Engineer: The target is an Imm8 family immunity protein from Saccharibacillus: MLKPELQSFTVAQESCGEEADDFLIQIELDIGAESMQGSETFVIDVISPTRLEKTLELNETEFGRGMLITRNYDVSRVRSSIQKRLQTCSGETWAEIASNLSKYFRWEYD

The starting nanobody, numbered sequentially, is: EVQLVESGGGVVQPGGSLRLSCVASRILSILDLRAWYRQTPGNQRDWLATIYSGGNTKYADSVKGRFTVSRDNAKNTVYLQMNSLRPEDTALYYCRDESFDYWGQGTLVTVSS

This is the structural model for those sequences.
Amino acid sequence: MLKPELQSFTVAQESCGEEADDFLIQIELDIGAESMQGSETFVIDVISPTRLEKTLELNETEFGRGMLITRNYDVSRVRSSIQKRLQTCSGETWAEIASNLSKYFRWEYD
Amino acid sequence: EVQLVESGGGVVQPGGSLRLSCVASRILSILDLRAWYRQTPGNQRDWLATIYSGGNTKYADSVKGRFTVSRDNAKNTVYLQMNSLRPEDTALYYCRDESFDYWGQGTLVTVSS
């Protein structure tokens, strides 16, 4: 089984409100496989409960694929959570790994 | 870096129709809120319509019934269909990403005989 490896982690976009717990950021992840060269880009939105509530005021509901919900703007904790999730996304081929990653992250070419 | 590119502007006679497009250069937030604005010289940008990621829409009273916003998520594109155009619709039309506050460059619509 090949395991995904996080090769880069970038805060690509950021929207912070007046309160510390009001944020939406977008993380770009370059993810490859063990012993392989190269990577593919995935994205995930990291959103606070306060920001999510504000967003839902009009729609009531939203699908959660591609979201990481977290209380505090803590990049180290976000990175650790993502690393832990990657450990559950192994496969025999890159195609299988990418399919498993797509359950949680949005693939740039999806 | 995310860029929004509007297209579809041009010159049209009163009563005519145009469809504007707004293409995003990459994947935007799952909560992709895109809006259309317009601006005439010397005035503030006026909000026209917003479309939410789930397809819900809102319109300014001045364009309700004449303009329709829609989206094609597979193409990262939002459209503005403008019908029954009037000379007062002449303006520079902008697309905006309201989640991260990005603006496009604008596309000019001229309604004249």

Analyst: Every structure and outcome here comes from computer prediction, not laboratory measurement.

Engineer: What does L28G do in the binder's CDR1?

Analyst: Predicted affinity holds about level, so the starting design remains the reference. Glycine keeps the backbone hydrogen bond to target R106 and adds one to target Q26. The leucine side chain seems dispensable.

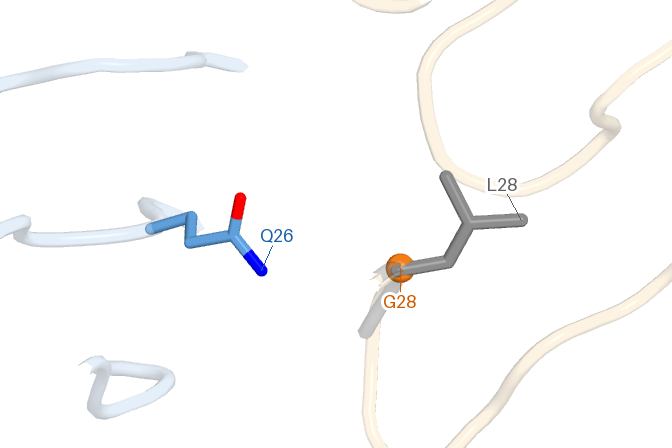
L28G beside target Q26, with the old side chain gray, the new orange and target residues blue. Here and below, any dashes link polar atoms that lie close in one sampled model; a bond that most other predictions lack is treated as absent in the text.

Engineer: What about I30F in CDR1 with Y102Q in CDR3?

Analyst: Predicted affinity rises, making this the reference. Isoleucine touched target M67 and made a backbone hydrogen bond to D45; phenylalanine instead lies against target R65, G66, F105 and R106. Glutamine only grazes target Q13, where tyrosine packed. The ring's new contacts plausibly help, but neither substitution is isolated.

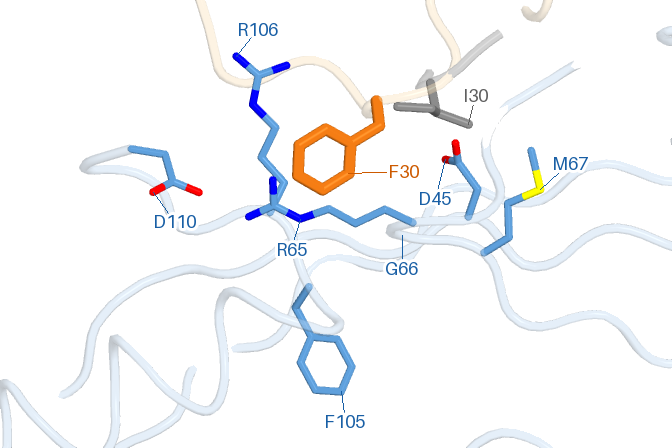
I30F among target D45, R65, G66, M67, F105 and R106.

Engineer: And D32N, L33P, Y52L and Q102Y together?

Analyst: This candidate is less likely to bind, by the model. Previously, binder Y52 in CDR2 engaged target L58 and N59, while the other positions made little or no contact. The new complex cannot be placed reliably, so contacts offer no explanation.

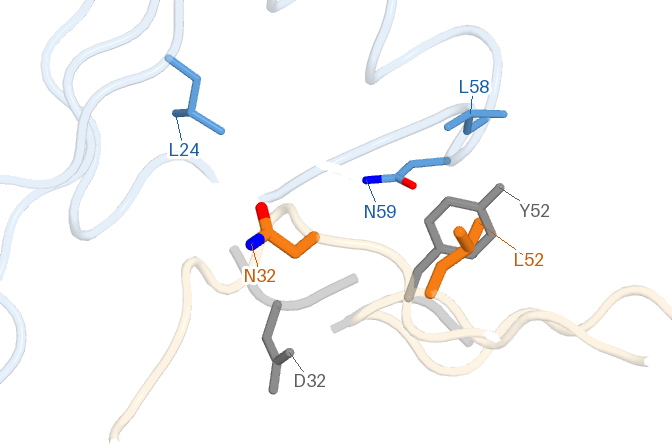
Y52L and D32N with target L24, L58 and N59.

Engineer: What happens with Y52F alone?

Analyst: Predicted affinity rises, and F52 is carried forward. The hydrogen bond to the backbone of target L58 goes, and the ring now rests against both L58 and N59. I infer that nonpolar contact suits this helix better than the hydroxyl does.

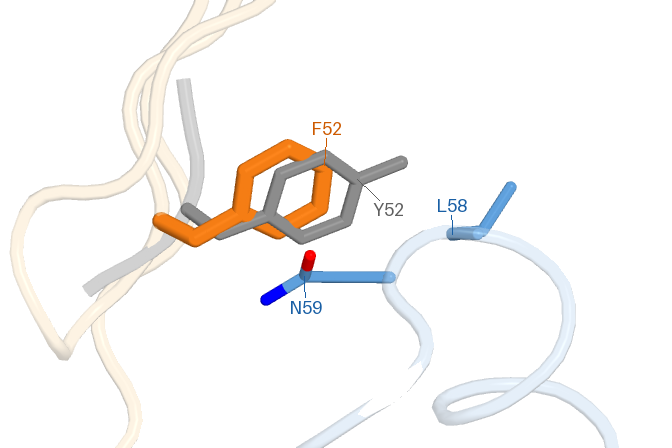
Y52F against target L58 and N59.

Engineer: Suppose we combine F30V, F52Y, S99N and Q102Y.

Analyst: Predicted affinity falls. Valine returns to target D45 and M67 and keeps R106, but leaves R65, G66 and F105. Binder Y52 still touches the helix, while N99 and Y102 add hydrogen bonds to target S15 and Q13. Losing the ring at 30 and restoring the hydroxyl at 52 may both cost something.

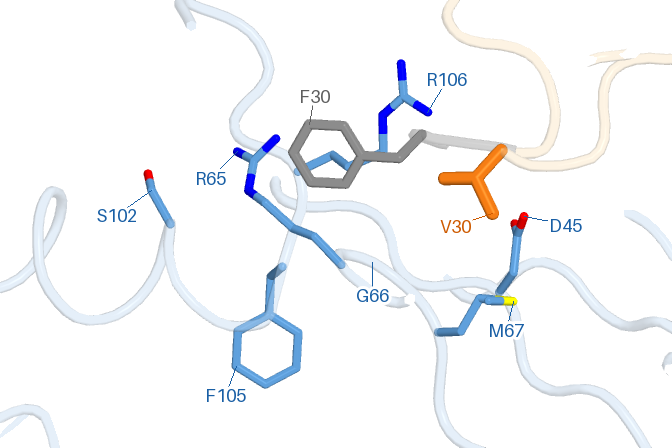
F30V with target D45, R65, G66, M67, F105 and R106.

Engineer: How do F52W and S53H fare in CDR2?

Analyst: By the model, the candidate is much less likely to bind. Tryptophan still meets target L58 and N59, but histidine loses serine's slight contact with target E62. Binder F30 also leaves target F105, and framework N76 loses its hydrogen bond to target R106. Either larger side chain might be shifting the binder.

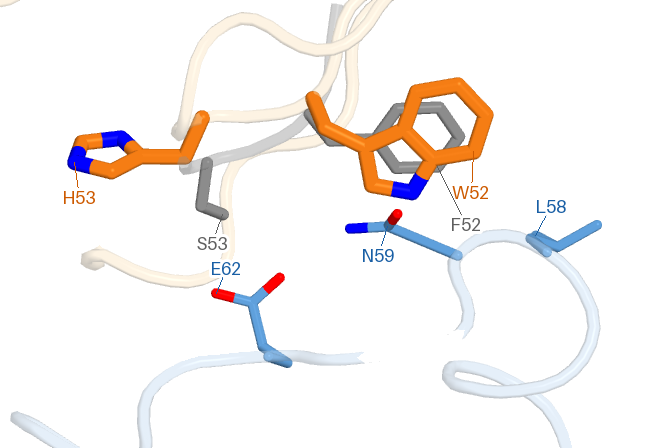
F52W and S53H near target L58, N59 and E62.

Engineer: What does a negative charge do, with F30E?

Analyst: Predicted affinity falls sharply. Glutamate forms salt bridges with target R65 and R106, but gives up the ring's packing against G66, F105 and R106, and binder N76 loses its hydrogen bond. Charge pairing apparently cannot replace a broad, flat surface here, perhaps because these arginines are already well solvated.

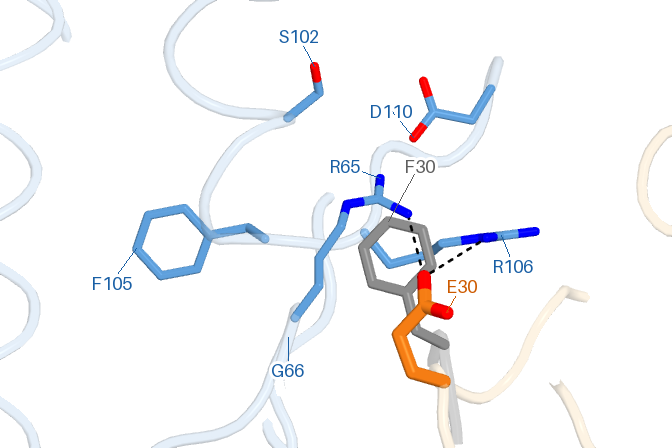
F30E among target R65, G66, F105 and R106.

Engineer: Next, S29T, L31I, D32N and S99L?

Analyst: There is a large fall in predicted affinity. Threonine keeps the hydrogen bond to target D45 and adds contact with V43; isoleucine trades target E62 for D45 and I47. Binder N32 stays out of contact, L99 engages target S15 and L24, and N76 again releases target R106. Branching near the backbone may strain CDR1, but the cause is unresolved.

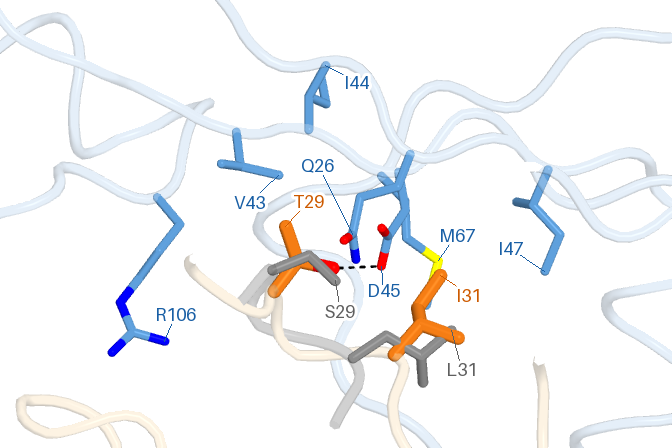
L31I and S29T near target V43, D45, I47 and M67.

Engineer: What about L28F, G54N, S99D and Q102Y?

Analyst: The model makes this candidate less likely to bind. Binder F28 offers only the same backbone bond to target R106. Binder N54 gains hydrogen bonds to target N59 and T61, D99 to S15, and Y102 to Q13, while binder I27 loses target T41. These mostly added contacts do not explain the decline.

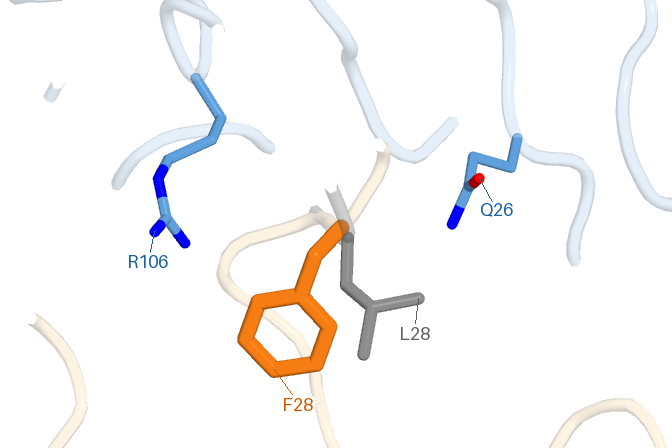
L28F beside target Q26 and R106.

Engineer: And I27F, S29D, G54Y and F100Y?

Analyst: Predicted affinity drops steeply. Binder F27 leaves target T41 and V43, and D29 swaps its hydrogen bond to target D45 for salt bridges with R65 and R106. Binder Y54 and Y100 add hydrogen bonds, but F30 loses target F105 and R106. A displaced CDR1 could be responsible, though no substitution is isolated.

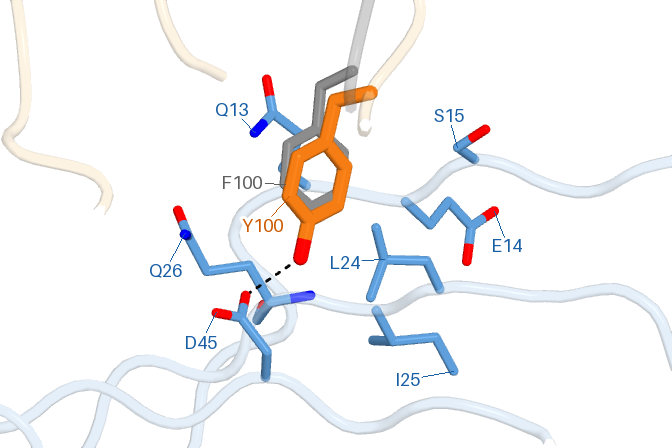
F100Y with target Q13, E14, S15, L24, I25, Q26 and D45.

Engineer: What comes of L28G, L33F, G54N and Q102R?

Analyst: This candidate is more likely to bind, by the model, and becomes the reference. Binder F33 reaches target T55, L58 and N59, where leucine only brushed E62. Binder N54 turns a faint touch on target F63 into packing and hydrogen bonds to N59 and T61. Binder R102 hydrogen-bonds to target Q13, G28 keeps its backbone bond, and S53 gains a bond to target E62. The credit cannot be divided.

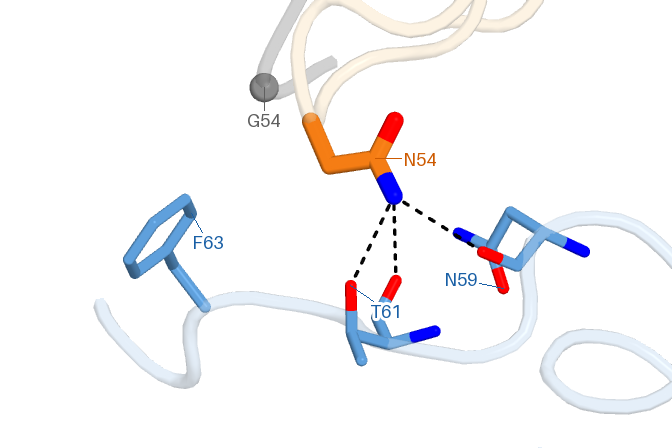
G54N beside target N59, T61 and F63.

Engineer: Does F30Y change anything?

Analyst: Predicted affinity is essentially unchanged, so F30 stays. Tyrosine keeps the packing against target R65 and R106, loses G66, and hydrogen-bonds to R65 and D110. The shared ring seems to be what counts.

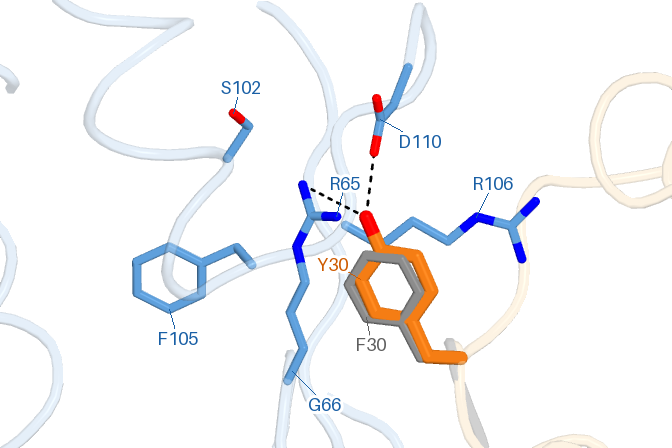
F30Y with target R65, G66, R106 and D110.

Engineer: What about S53T?

Analyst: Predicted affinity falls. Serine's hydrogen bond to target E62 dwindles to a glancing contact, and binder F33 loses target L58 and N59. The extra methyl probably fits poorly and disturbs the neighboring packing.

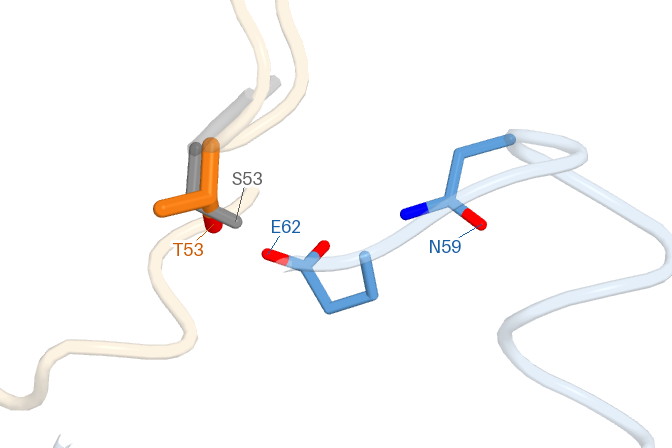
S53T near target N59 and E62.

Engineer: And F30Y, S53K, N54V and S99Q together?

Analyst: The candidate is far less likely to bind, by the model. Lysine loses the bond to target E62 and puts positive charge near target R106. Valine still touches target F63 but drops asparagine's hydrogen bonds. Binder Y30 keeps the ring contacts, and Q99 engages target S15 and L24. Since F30Y alone is neutral, I suspect the CDR2 substitutions.

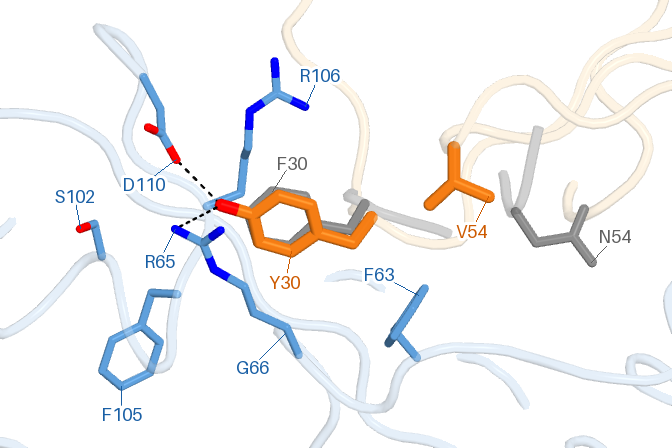
F30Y and N54V with target F63, R65, G66, R106 and D110.

Engineer: What does S99L do by itself in CDR3?

Analyst: Predicted affinity rises, giving a new reference. Serine hardly reached target S15 and L24; leucine makes a backbone hydrogen bond to S15 and settles against L24. Leucine against leucine is a plausible hydrophobic gain, presumably outweighed in the earlier combination. Asparagine, aspartate and glutamine make the same contacts, but appear only alongside other substitutions.

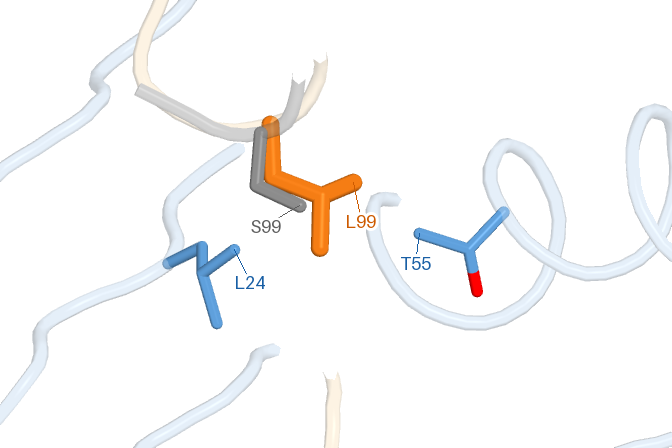
S99L with target L24 and T55.

Engineer: How about F33Y in CDR1?

Analyst: Predicted affinity stays about the same, and F33 is retained. Tyrosine keeps target T55 and L58, loses N59, and hydrogen-bonds to target E62, while binder S53 loses its own bond to E62. It looks like an even exchange.

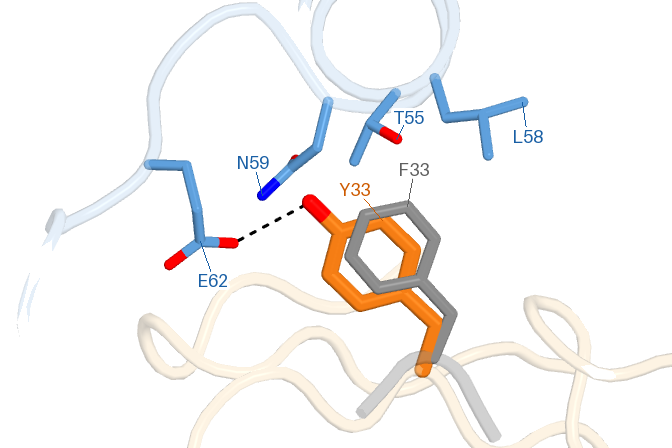
F33Y among target T55, L58, N59 and E62.

Engineer: And F100L in CDR3?

Analyst: By the model, binding becomes less likely. Phenylalanine spans target Q13, E14, S15, L24 and Q26, whereas leucine reaches only Q13 and L24. The smaller side chain probably covers too little of these strands.

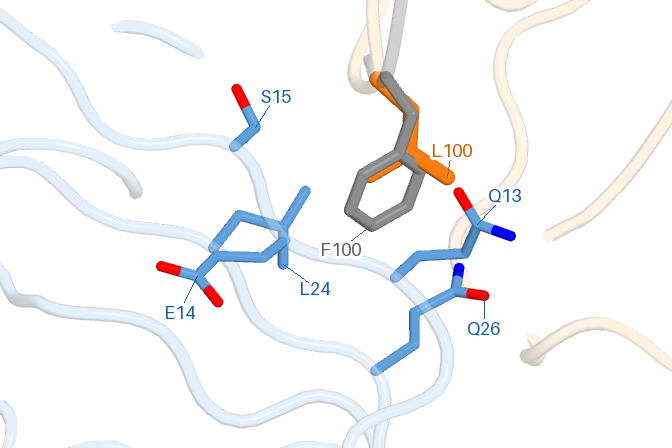
F100L against target Q13, E14, S15, L24 and Q26.

Engineer: What about I27W in CDR1?

Analyst: Predicted affinity falls. Tryptophan keeps target R106 and E108 and gains W107, but loses V43. Phenylalanine here also lost V43, suggesting that a compact aliphatic side chain fits this spot better than a ring.

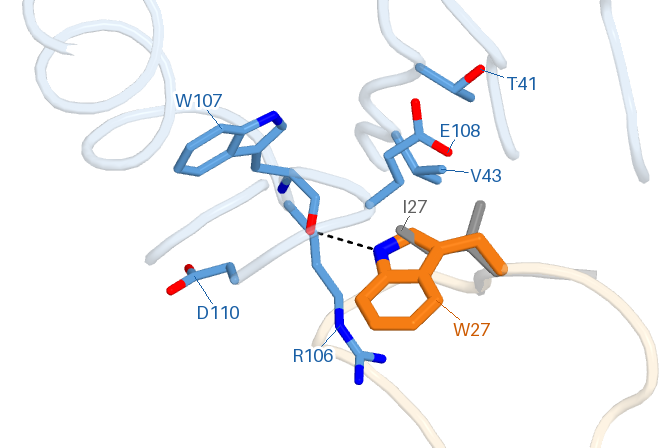
I27W among target T41, V43, R106, W107 and E108.

Engineer: Which design comes out best overall?

Analyst: The one carrying L28G, I30F, L33F, Y52F, G54N, S99L and Y102R, with predicted affinity far above the start: EVQLVESGGGVVQPGGSLRLSCVASRIGSFLDFRAWYRQTPGNQRDWLATIFSNGNTKYADSVKGRFTVSRDNAKNTVYLQMNSLRPEDTALYYCRDELFDRWGQGTLVTVSS

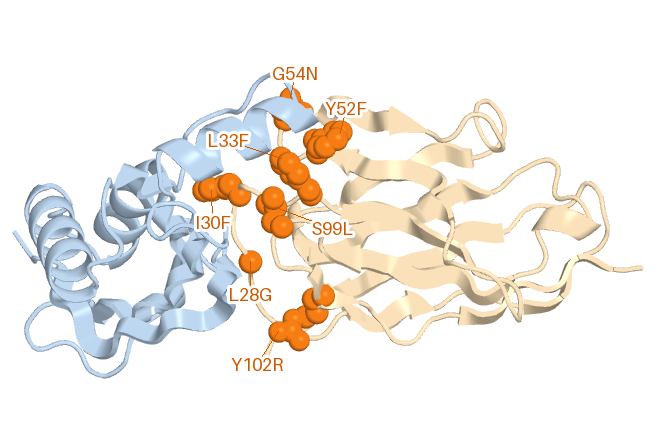
The final complex, target pale blue and binder pale orange, with side chains that differ from the start as orange spheres.

Engineer: So what does this target want from a binder?

Analyst: The predictions favor well-fitted, mostly nonpolar side chains. Binder position 30 wants phenylalanine or tyrosine against target R65 and R106. The target helix bearing T55, L58 and N59 suits either ring at binder 33 and phenylalanine at 52. The target strands around S15 and L24 favor binder L99 and F100, while compact I27 meets target V43.

Polar contacts complete the modelled interface: binder S53 with target E62, S29 with D45, R26 with E28, and the CDR1 backbone and N76 with R106. Binder N54 and R102 add hydrogen bonds, though their individual value is unknown.

The predictions disfavor glutamate at binder 30, tryptophan at 27, leucine at 100 and even threonine's modest extra bulk at 53. Adding a hydroxyl to the rings at 30, 33 or 52 brings no predicted gain, even when it makes a hydrogen bond.